# Mutating an antibody Fv against a muconolactone isomerase domain

The target is a muconolactone isomerase domain-containing protein from Actinomycetes.

Target sequence: MEYLVDMRTTVPEGTTDDEVADMRRREAVRAAELVEQGNLLRLWRPPLAPGEWRTWGLFRADDADQLETVLASMPLRAWRTEDVTPLTPHPSDPGQPPR

Starting Fv, with each chain numbered sequentially: VH: DVQLQESGPSLVKPSQTLSLTCSVTGDSITNFFLSWIRKFPGNRLEYMGYVDALGEAQYNPSLKSRISITRDTSKNQYYLDLNSVTTEDTATYYCANFLFSYWGQGTLVTVSA VL: DIVLTQSPATLSVTPGNSVSLSCRASQSDGIFIHWYQQKSHESPRLLIKFDSKRVSGIPSRFSGSGSGTDFTLSINSVETEDFGMYFCQQFDFGLNTFGGGTKLEIK

A model of the two together, with the target as the first chain:
Amino acid sequence: MEYLVDMRTTVPEGTTDDEVADMRRREAVRAAELVEQGNLLRLWRPPLAPGEWRTWGLFRADDADQLETVLASMPLRAWRTEDVTPLTPHPSDPGQPPR
Amino acid sequence: DVQLQESGPSLVKPSQTLSLTCSVTGDSITNFFLSWIRKFPGNRLEYMGYVDALGEAQYNPSLKSRISITRDTSKNQYYLDLNSVTTEDTATYYCANFLFSYWGQGTLVTVSA
Amino acid sequence: DIVLTQSPATLSVTPGNSVSLSCRASQSDGIFIHWYQQKSHESPRLLIKFDSKRVSGIPSRFSGSGSGTDFTLSINSVETEDFGMYFCQQFDFGLNTFGGGTKLEIK
């Protein structure tokens, strides 16, 4: 099942630039692992206000419980709030396999 | 247990299109990325490009617009087309997954008159 | 474009000795280094991912280290099965680049 996840990151007050860089690096490693595992399909940056750190992700998981496990495994989860929207195929989707 | 295998002609004439297939067994390709890599005589590796889980491709700029990477999820296959080949395109061609932990066996393609 | 420079081009070693293979990147921004072994007539085999993470099933005598622009693959107590080509690769979510390789051969 596919999920659109709106991920909003807020860096805790007092976090150093080096700590942010380390977190970004660890997040990139985990994201790459999730792509290889088939759980992460796409990432986008939506329109952003200045200084905003927000990402839209297209995830795939067996169910909502597996999705929670996937999201909890990501390092930025500690700084993040997430809004999850489950998706179902649309009959007019040009990417949908033939019936 | 995922396996990748390249197939196609071993000899292509200059100016023709080189066309290769990567067949995947052990899992559906719907959720995965696939990369094409080639190894020239002299052991130089070149990353050619990839196709993503939505079927969209990205290419090495050095190959300009003569490369096409596509897939067919119903056949569980990926395809490489390289147009207007020259003898400099003689190489062993590989397909590999996103983290390059699985590689096909490779197929040697010789471009020769 | 990121250029990866591997050195030495050829490294001769007696089995049982330890070696270090160098990979230098022209830029440090946001890159990861993967390391591969390729023996004659075989596909590349991933040894180390993300600079230092050994792949499951790879012997512990292989290790990766480094940061910024300077990266190293270390092989403790080289075995006869270790001879062949070694490549580093810059990995990111975009363009990937391979180094020119180091040939590890018996002394």

All structures and binding effects here are computed by a model, not measured.

## VH N31Y and VL G30L

What happens when two small loop residues grow? Predicted affinity rises, and this variant becomes the parent.

In CDR-H1, VH Asn31 hydrogen-bonds to target Arg60. Tyrosine gives up that bond but lies against both Arg60 and Leu41. In CDR-L1, leucine reaches target Arg25, where glycine has no steady contact. Elsewhere, VH Asp52 gains a salt bridge to target Arg42, and VL Phe93 meets target Ala28. Burying more nonpolar surface plausibly helps, though neither mutation can be credited alone.

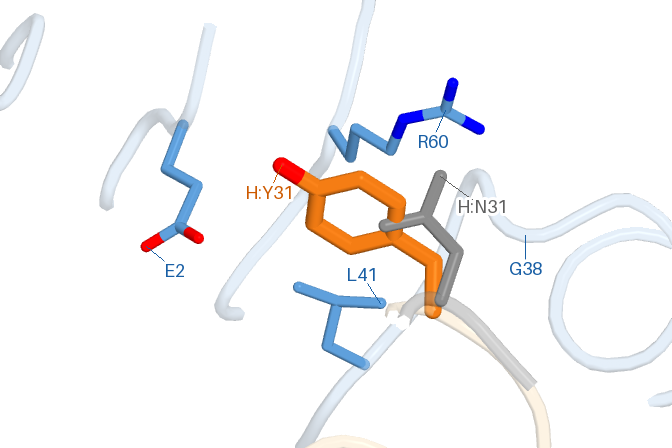
VH N31Y near target Glu2, Gly38, Leu41 and Arg60, with the old side chain gray, the new one orange and target residues blue. Each close-up shows one of several predicted models, with close polar atoms joined by dashes; the text follows the consensus of the predictions, so the two can differ.

## VH F32R and VL I31L

How does arginine in CDR-H1 fare alongside a leucine in CDR-L1? The pair is predicted to be beneficial, and both mutations are carried forward.

VH Phe32 rests against target Glu36 and Gly38, whereas arginine hydrogen-bonds to the backbone of Gln37. Carbonyls exposed at the end of a helix are natural partners for such a donor. VL Leu31 keeps the backbone hydrogen bond to target Arg25 and adds contact with Ala28. Either change could account for the gain.

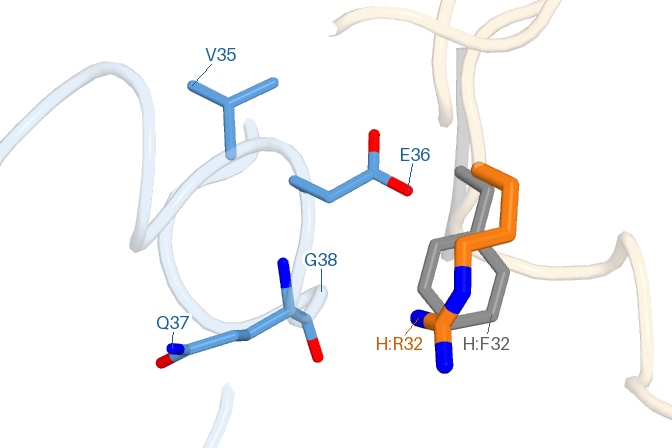
VH F32R beside target Val35, Glu36, Gln37 and Gly38.

## VL F50I and VL F93Q

Can two VL phenylalanines give way to isoleucine and glutamine? Predicted affinity falls sharply, and the parent stays.

In the parent, VL Phe50 in CDR-L2 covers target Val29 and Ala32, while VL Phe93 in CDR-L3 spans Ala28, Ala31, Ala32 and Val35. These small side chains form a nonpolar helix face that broad rings probably cover well. The variant cannot be placed reliably on the target, so its contacts are unknown.

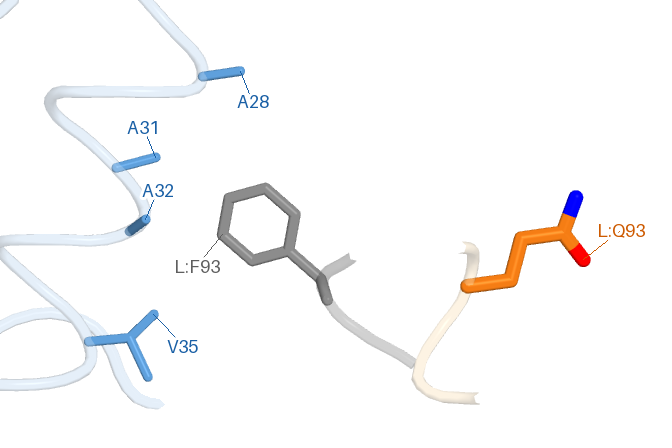
VL F93Q, with the variant superimposed on the parent's pose, near target Ala28, Ala31, Ala32 and Val35.

## VH F33P and VH N97D

What do proline in CDR-H1 and an acid in CDR-H3 do? Together they are predicted to be neutral, and neither is kept.

Proline preserves the contact VH Phe33 makes with target Val35. VH Asn97 hydrogen-bonds to target Glu36, while aspartate loses that bond and brings a like charge close. Meanwhile, VH Arg32 shifts from the backbone of target Gln37 to that of Glu36, and VH Leu54 gains contact with target Leu41. These adjustments may offset the expected repulsion.

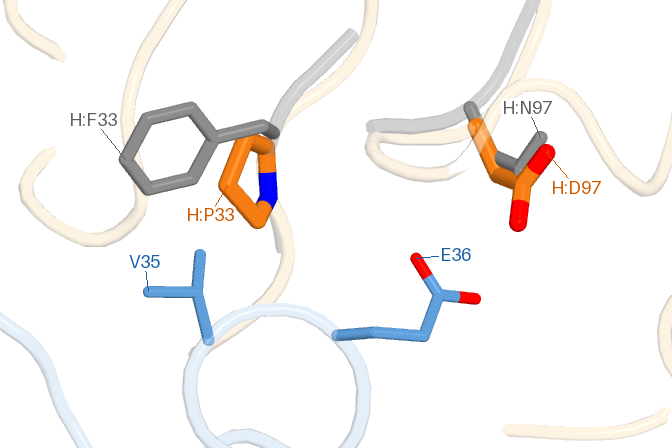
VH N97D and F33P with target Val35 and Glu36.

## VH F98I and VL F32H

Will isoleucine and histidine stand in for phenylalanines in CDR-H3 and CDR-L1? The predicted effect is strongly deleterious, so both are discarded.

VH Phe98 sits on target Ala32 and Val35, with a backbone hydrogen bond to Glu36. VL Phe32 covers target Arg25, Ala28 and Val29. The model finds no convincing arrangement for the variant. Smaller or more polar side chains may cover the helix poorly, but the two losses cannot be separated.

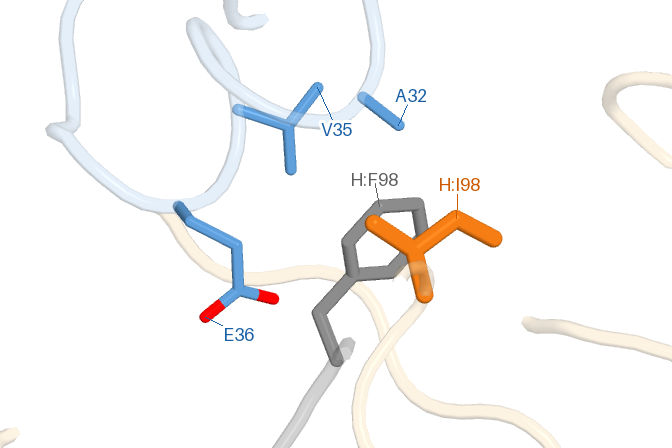
VH F98I near target Ala32, Val35 and Glu36.

## VL K53T

Does shortening a CDR-L2 lysine matter? Predicted affinity barely moves, and lysine is retained.

Neither VL Lys53 nor threonine contacts the target consistently in this comparison, which suggests that the position contributes little.

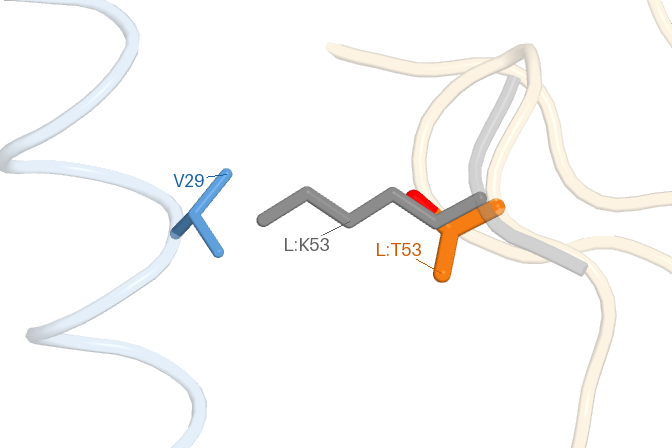
VL K53T with target Val29.

## VH R32G and VL F50M

What follows from pairing glycine in CDR-H1 with methionine in CDR-L2? Predicted affinity drops steeply, and the variant is set aside.

Glycine loses the hydrogen bond from VH Arg32 to the target's Gln37 backbone. VL Met50 still touches target Val29 but trades Ala32 for Glu33, and VL Phe32 loses target Arg25 and Ala28. A new hydrogen bond from VH Ser101 to target Glu36 does not compensate. The grip appears to loosen at both ends of the helix.

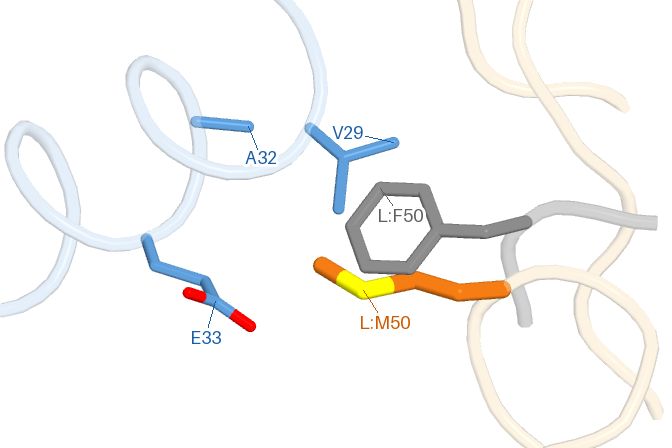
VL F50M beside target Val29, Ala32 and Glu33.

## VH Y31R and VH N97W

How are arginine at VH 31 and tryptophan at VH 97 received? They are predicted to be highly deleterious, leaving the parent unchanged.

VH Arg31 loses the tyrosine's contact with target Leu41 and places a positive charge next to target Arg60. VH Trp97 only grazes target Glu36, losing the asparagine's hydrogen bond, although VH Ser101 gains one. VL Leu31 also leaves target Ala28. Charge repulsion and poorly accommodated bulk are both plausible causes.

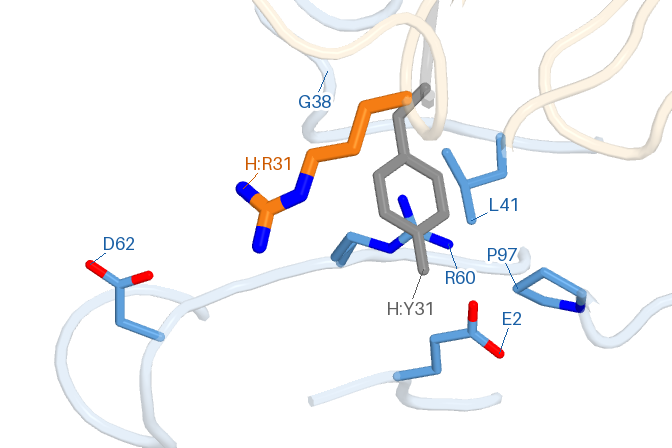
VH Y31R among target Glu2, Gly38, Leu41, Arg60, Asp62 and Pro97.

## VH L99Y and VL F93I

What if CDR-H3 gains a ring while CDR-L3 loses one? A large fall in predicted affinity results, and neither mutation survives.

VH Tyr99 keeps the leucine's contacts with target Ala32 and Glu36 and adds Glu33, but the backbone hydrogen bond to Glu36 disappears. VL Ile93 makes no lasting contact where phenylalanine spans Ala28 to Val35. Those losses probably outweigh scattered gains, such as VH Phe98 touching target Glu36.

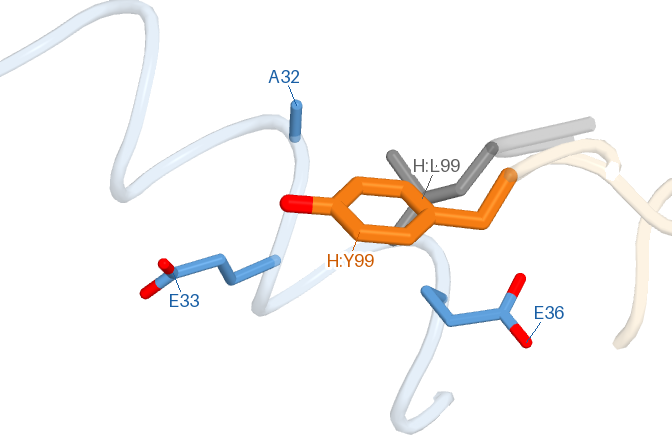
VH L99Y with target Ala32, Glu33 and Glu36.

## VH N97H

Can histidine do the job of this CDR-H3 asparagine? Predicted affinity falls, so asparagine stays.

VH His97 still hydrogen-bonds to target Glu36 and also presses against it, while VH Ser101 adds another bond. The contacts do not explain the loss. The ring may fit less comfortably than a compact amide.

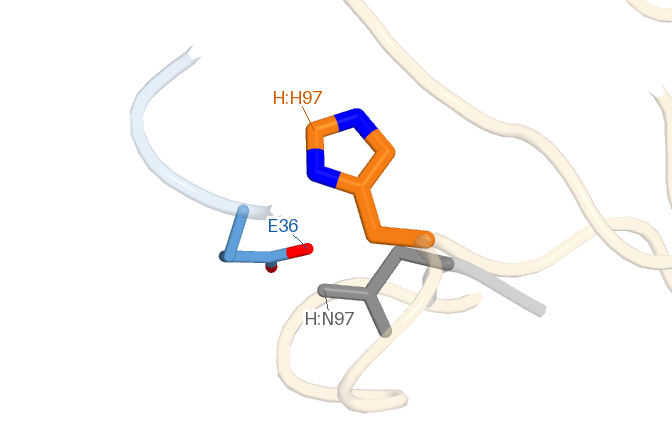
VH N97H next to target Glu36.

## VL F91L and VL F93L

Is leucine an adequate substitute for two CDR-L3 phenylalanines? The exchange is predicted to be deleterious and is not adopted.

VL Leu91 loses contact with target Ala32. VL Leu93 leaves the helix face and merely brushes target Leu43. VH Leu99 and VL Leu31 also lose target Ala32 and Ala28, respectively. Hydrophobicity alone seems insufficient without the reach of the rings.

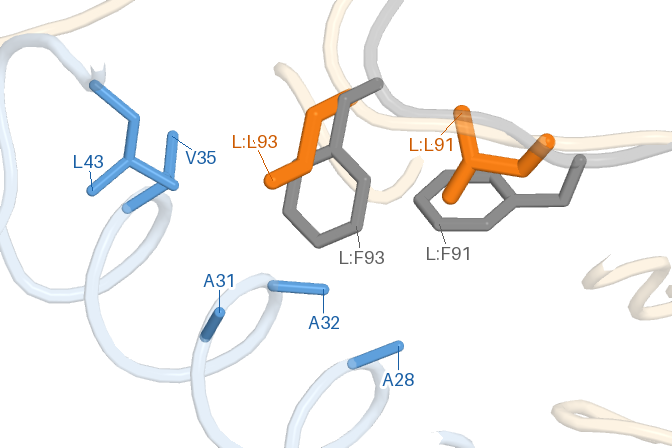
VL F93L and F91L near target Ala28, Ala31, Ala32, Val35 and Leu43.

## VH D52S

What is the effect of removing an acid from CDR-H2? Predicted affinity rises, and this variant is the new parent.

Despite its earlier salt bridge, VH Asp52 hardly reaches target Arg42 in this comparison. Serine makes no steady contact, but nearby VH Leu54 gains one with target Leu41. The benefit belongs to this single mutation and is probably indirect: shedding a poorly paired charge may let the loop settle closer.

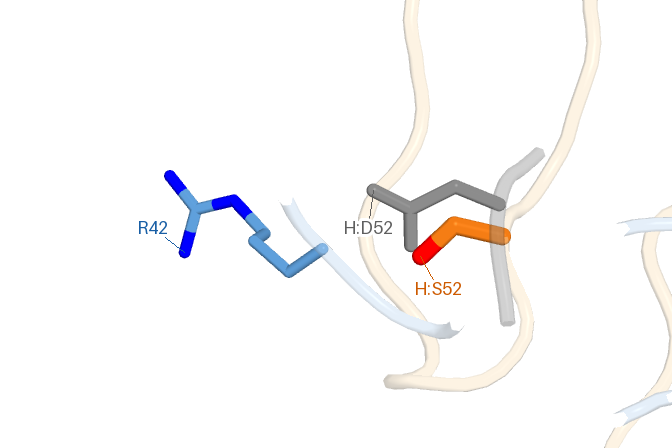
VH D52S with target Arg42.

## VH T30E and VH F33Q

How does a more polar CDR-H1 perform? The change is predicted to be neutral, and the parent is kept.

Neither threonine nor glutamate at VH 30 engages the target. VH Gln33 only skims target Val35, which phenylalanine contacts fully, while VH Phe98 gains contact with target Glu36. As with proline earlier, the ring at VH 33 appears dispensable.

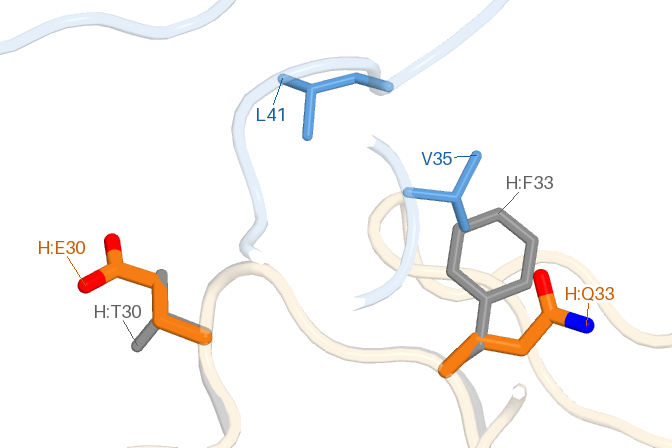
VH F33Q and T30E near target Val35 and Leu41.

## VH F33Q and VL L95I

What does the same glutamine do with an isoleucine in CDR-L3? Predicted affinity is essentially unchanged, and neither mutation is taken up.

VH Gln33 again makes only glancing contact with target Val35, and VL 95 stays clear of the target with either side chain. VL Phe93 also loses Val35, suggesting that this edge of the patch tolerates looser packing.

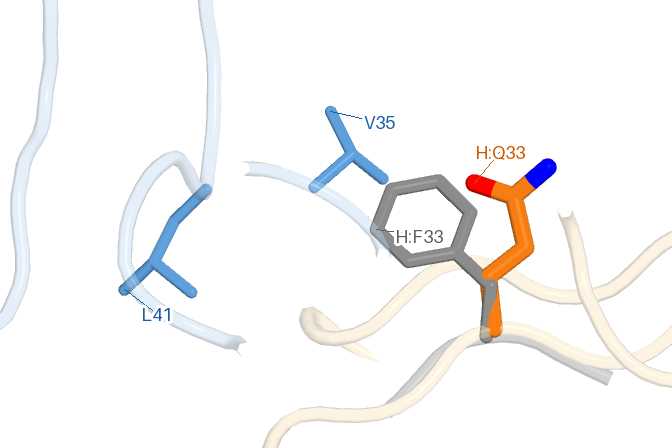
VH F33Q beside target Val35 and Leu41.

## VH N97D and VH L99V

How does aspartate at VH 97 fare with valine at VH 99? Predicted affinity declines, and the parent stands.

Aspartate again replaces a hydrogen bond to target Glu36 with a like charge. Valine still touches target Ala32 and Glu36 but lacks the leucine's backbone hydrogen bond. VH Arg32 leaves target Gln37 for a salt bridge with Glu36, and VH Leu54 loses target Leu41. Since N97D appears in a neutral variant earlier, valine or the combination may be responsible, though the parents differ.

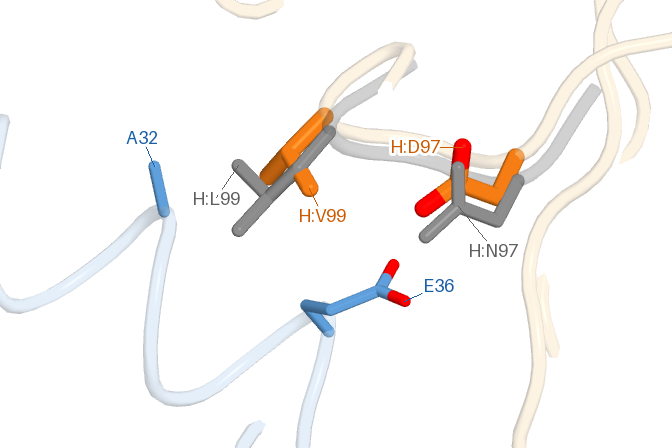
VH L99V and N97D with target Ala32 and Glu36.

## VL V55E and VL L95I

What comes of glutamate in CDR-L2 with isoleucine in CDR-L3? The predicted effect is neutral, so neither is retained.

Neither position has a steady target contact before or after mutation. VL Phe93 again loses target Val35, at no evident cost.

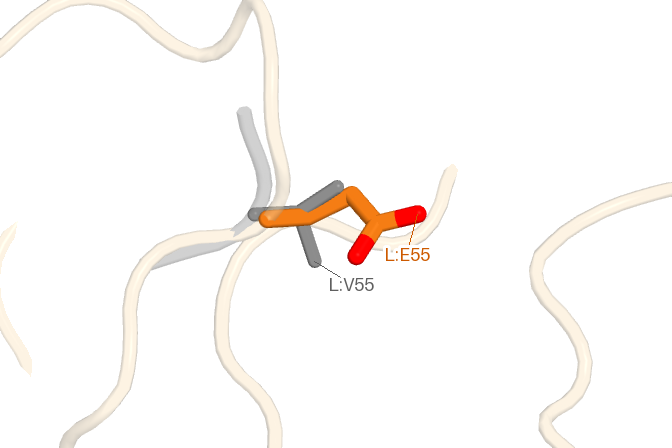
VL V55E, with no target residue near enough to be drawn.

## The resulting Fv

The best design carries VH N31Y, F32R and D52S with VL G30L and I31L. Its predicted affinity is far above that of the starting Fv, and its interface is modelled with confidence.

Final sequence: VH: DVQLQESGPSLVKPSQTLSLTCSVTGDSITYRFLSWIRKFPGNRLEYMGYVSALGEAQYNPSLKSRISITRDTSKNQYYLDLNSVTTEDTATYYCANFLFSYWGQGTLVTVSA VL: DIVLTQSPATLSVTPGNSVSLSCRASQSDLLFIHWYQQKSHESPRLLIKFDSKRVSGIPSRFSGSGSGTDFTLSINSVETEDFGMYFCQQFDFGLNTFGGGTKLEIK

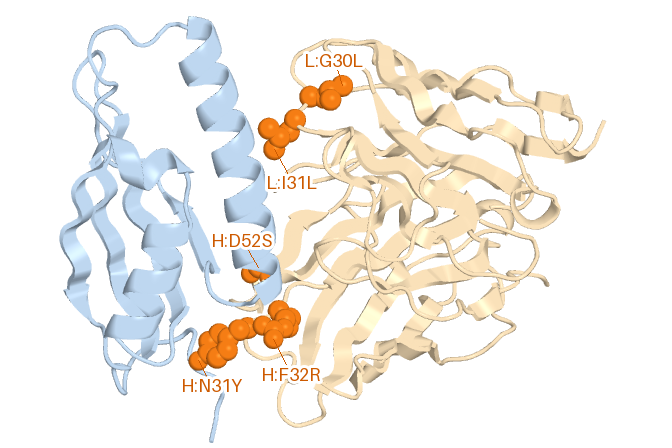
The whole final complex, with the target pale blue, the binder pale orange and side chains that differ from the start as orange spheres.

## What the predictions favor

The predictions favor aromatic coverage of the target helix at Ala28, Val29, Ala31, Ala32 and Val35, supplied by VH Phe98 and VL Phe32, Phe50, Phe91 and Phe93. Every variant replacing any of these rings scores lower, though each carries two mutations. VH 33 is more tolerant.

Target Glu36 is best served by hydrogen bonds from compact VH Asn97 and the backbones of VH Phe98 and Leu99, with VH Arg32 bonding to the target's Gln37 backbone. VL Leu31 holds target Arg25 and Ala28. On the neighboring strands, VH Tyr31 covers target Leu41 and Arg60, and VH Leu54 lies on Leu41, Arg42 and Leu58, with small, uncharged serine preferred to aspartate at VH 52.

Modelled salt bridges join VH Glu56 to target Arg42, VL Asp51 to target Arg25 and VL Lys53 to target Glu33, although replacing that lysine makes little difference in an earlier parent.

The predictions argue against shrinking the central aromatics, enlarging VH 97, replacing VH Leu99 or putting positive charge beside target Arg60, with only the histidine at VH 97 tested in isolation.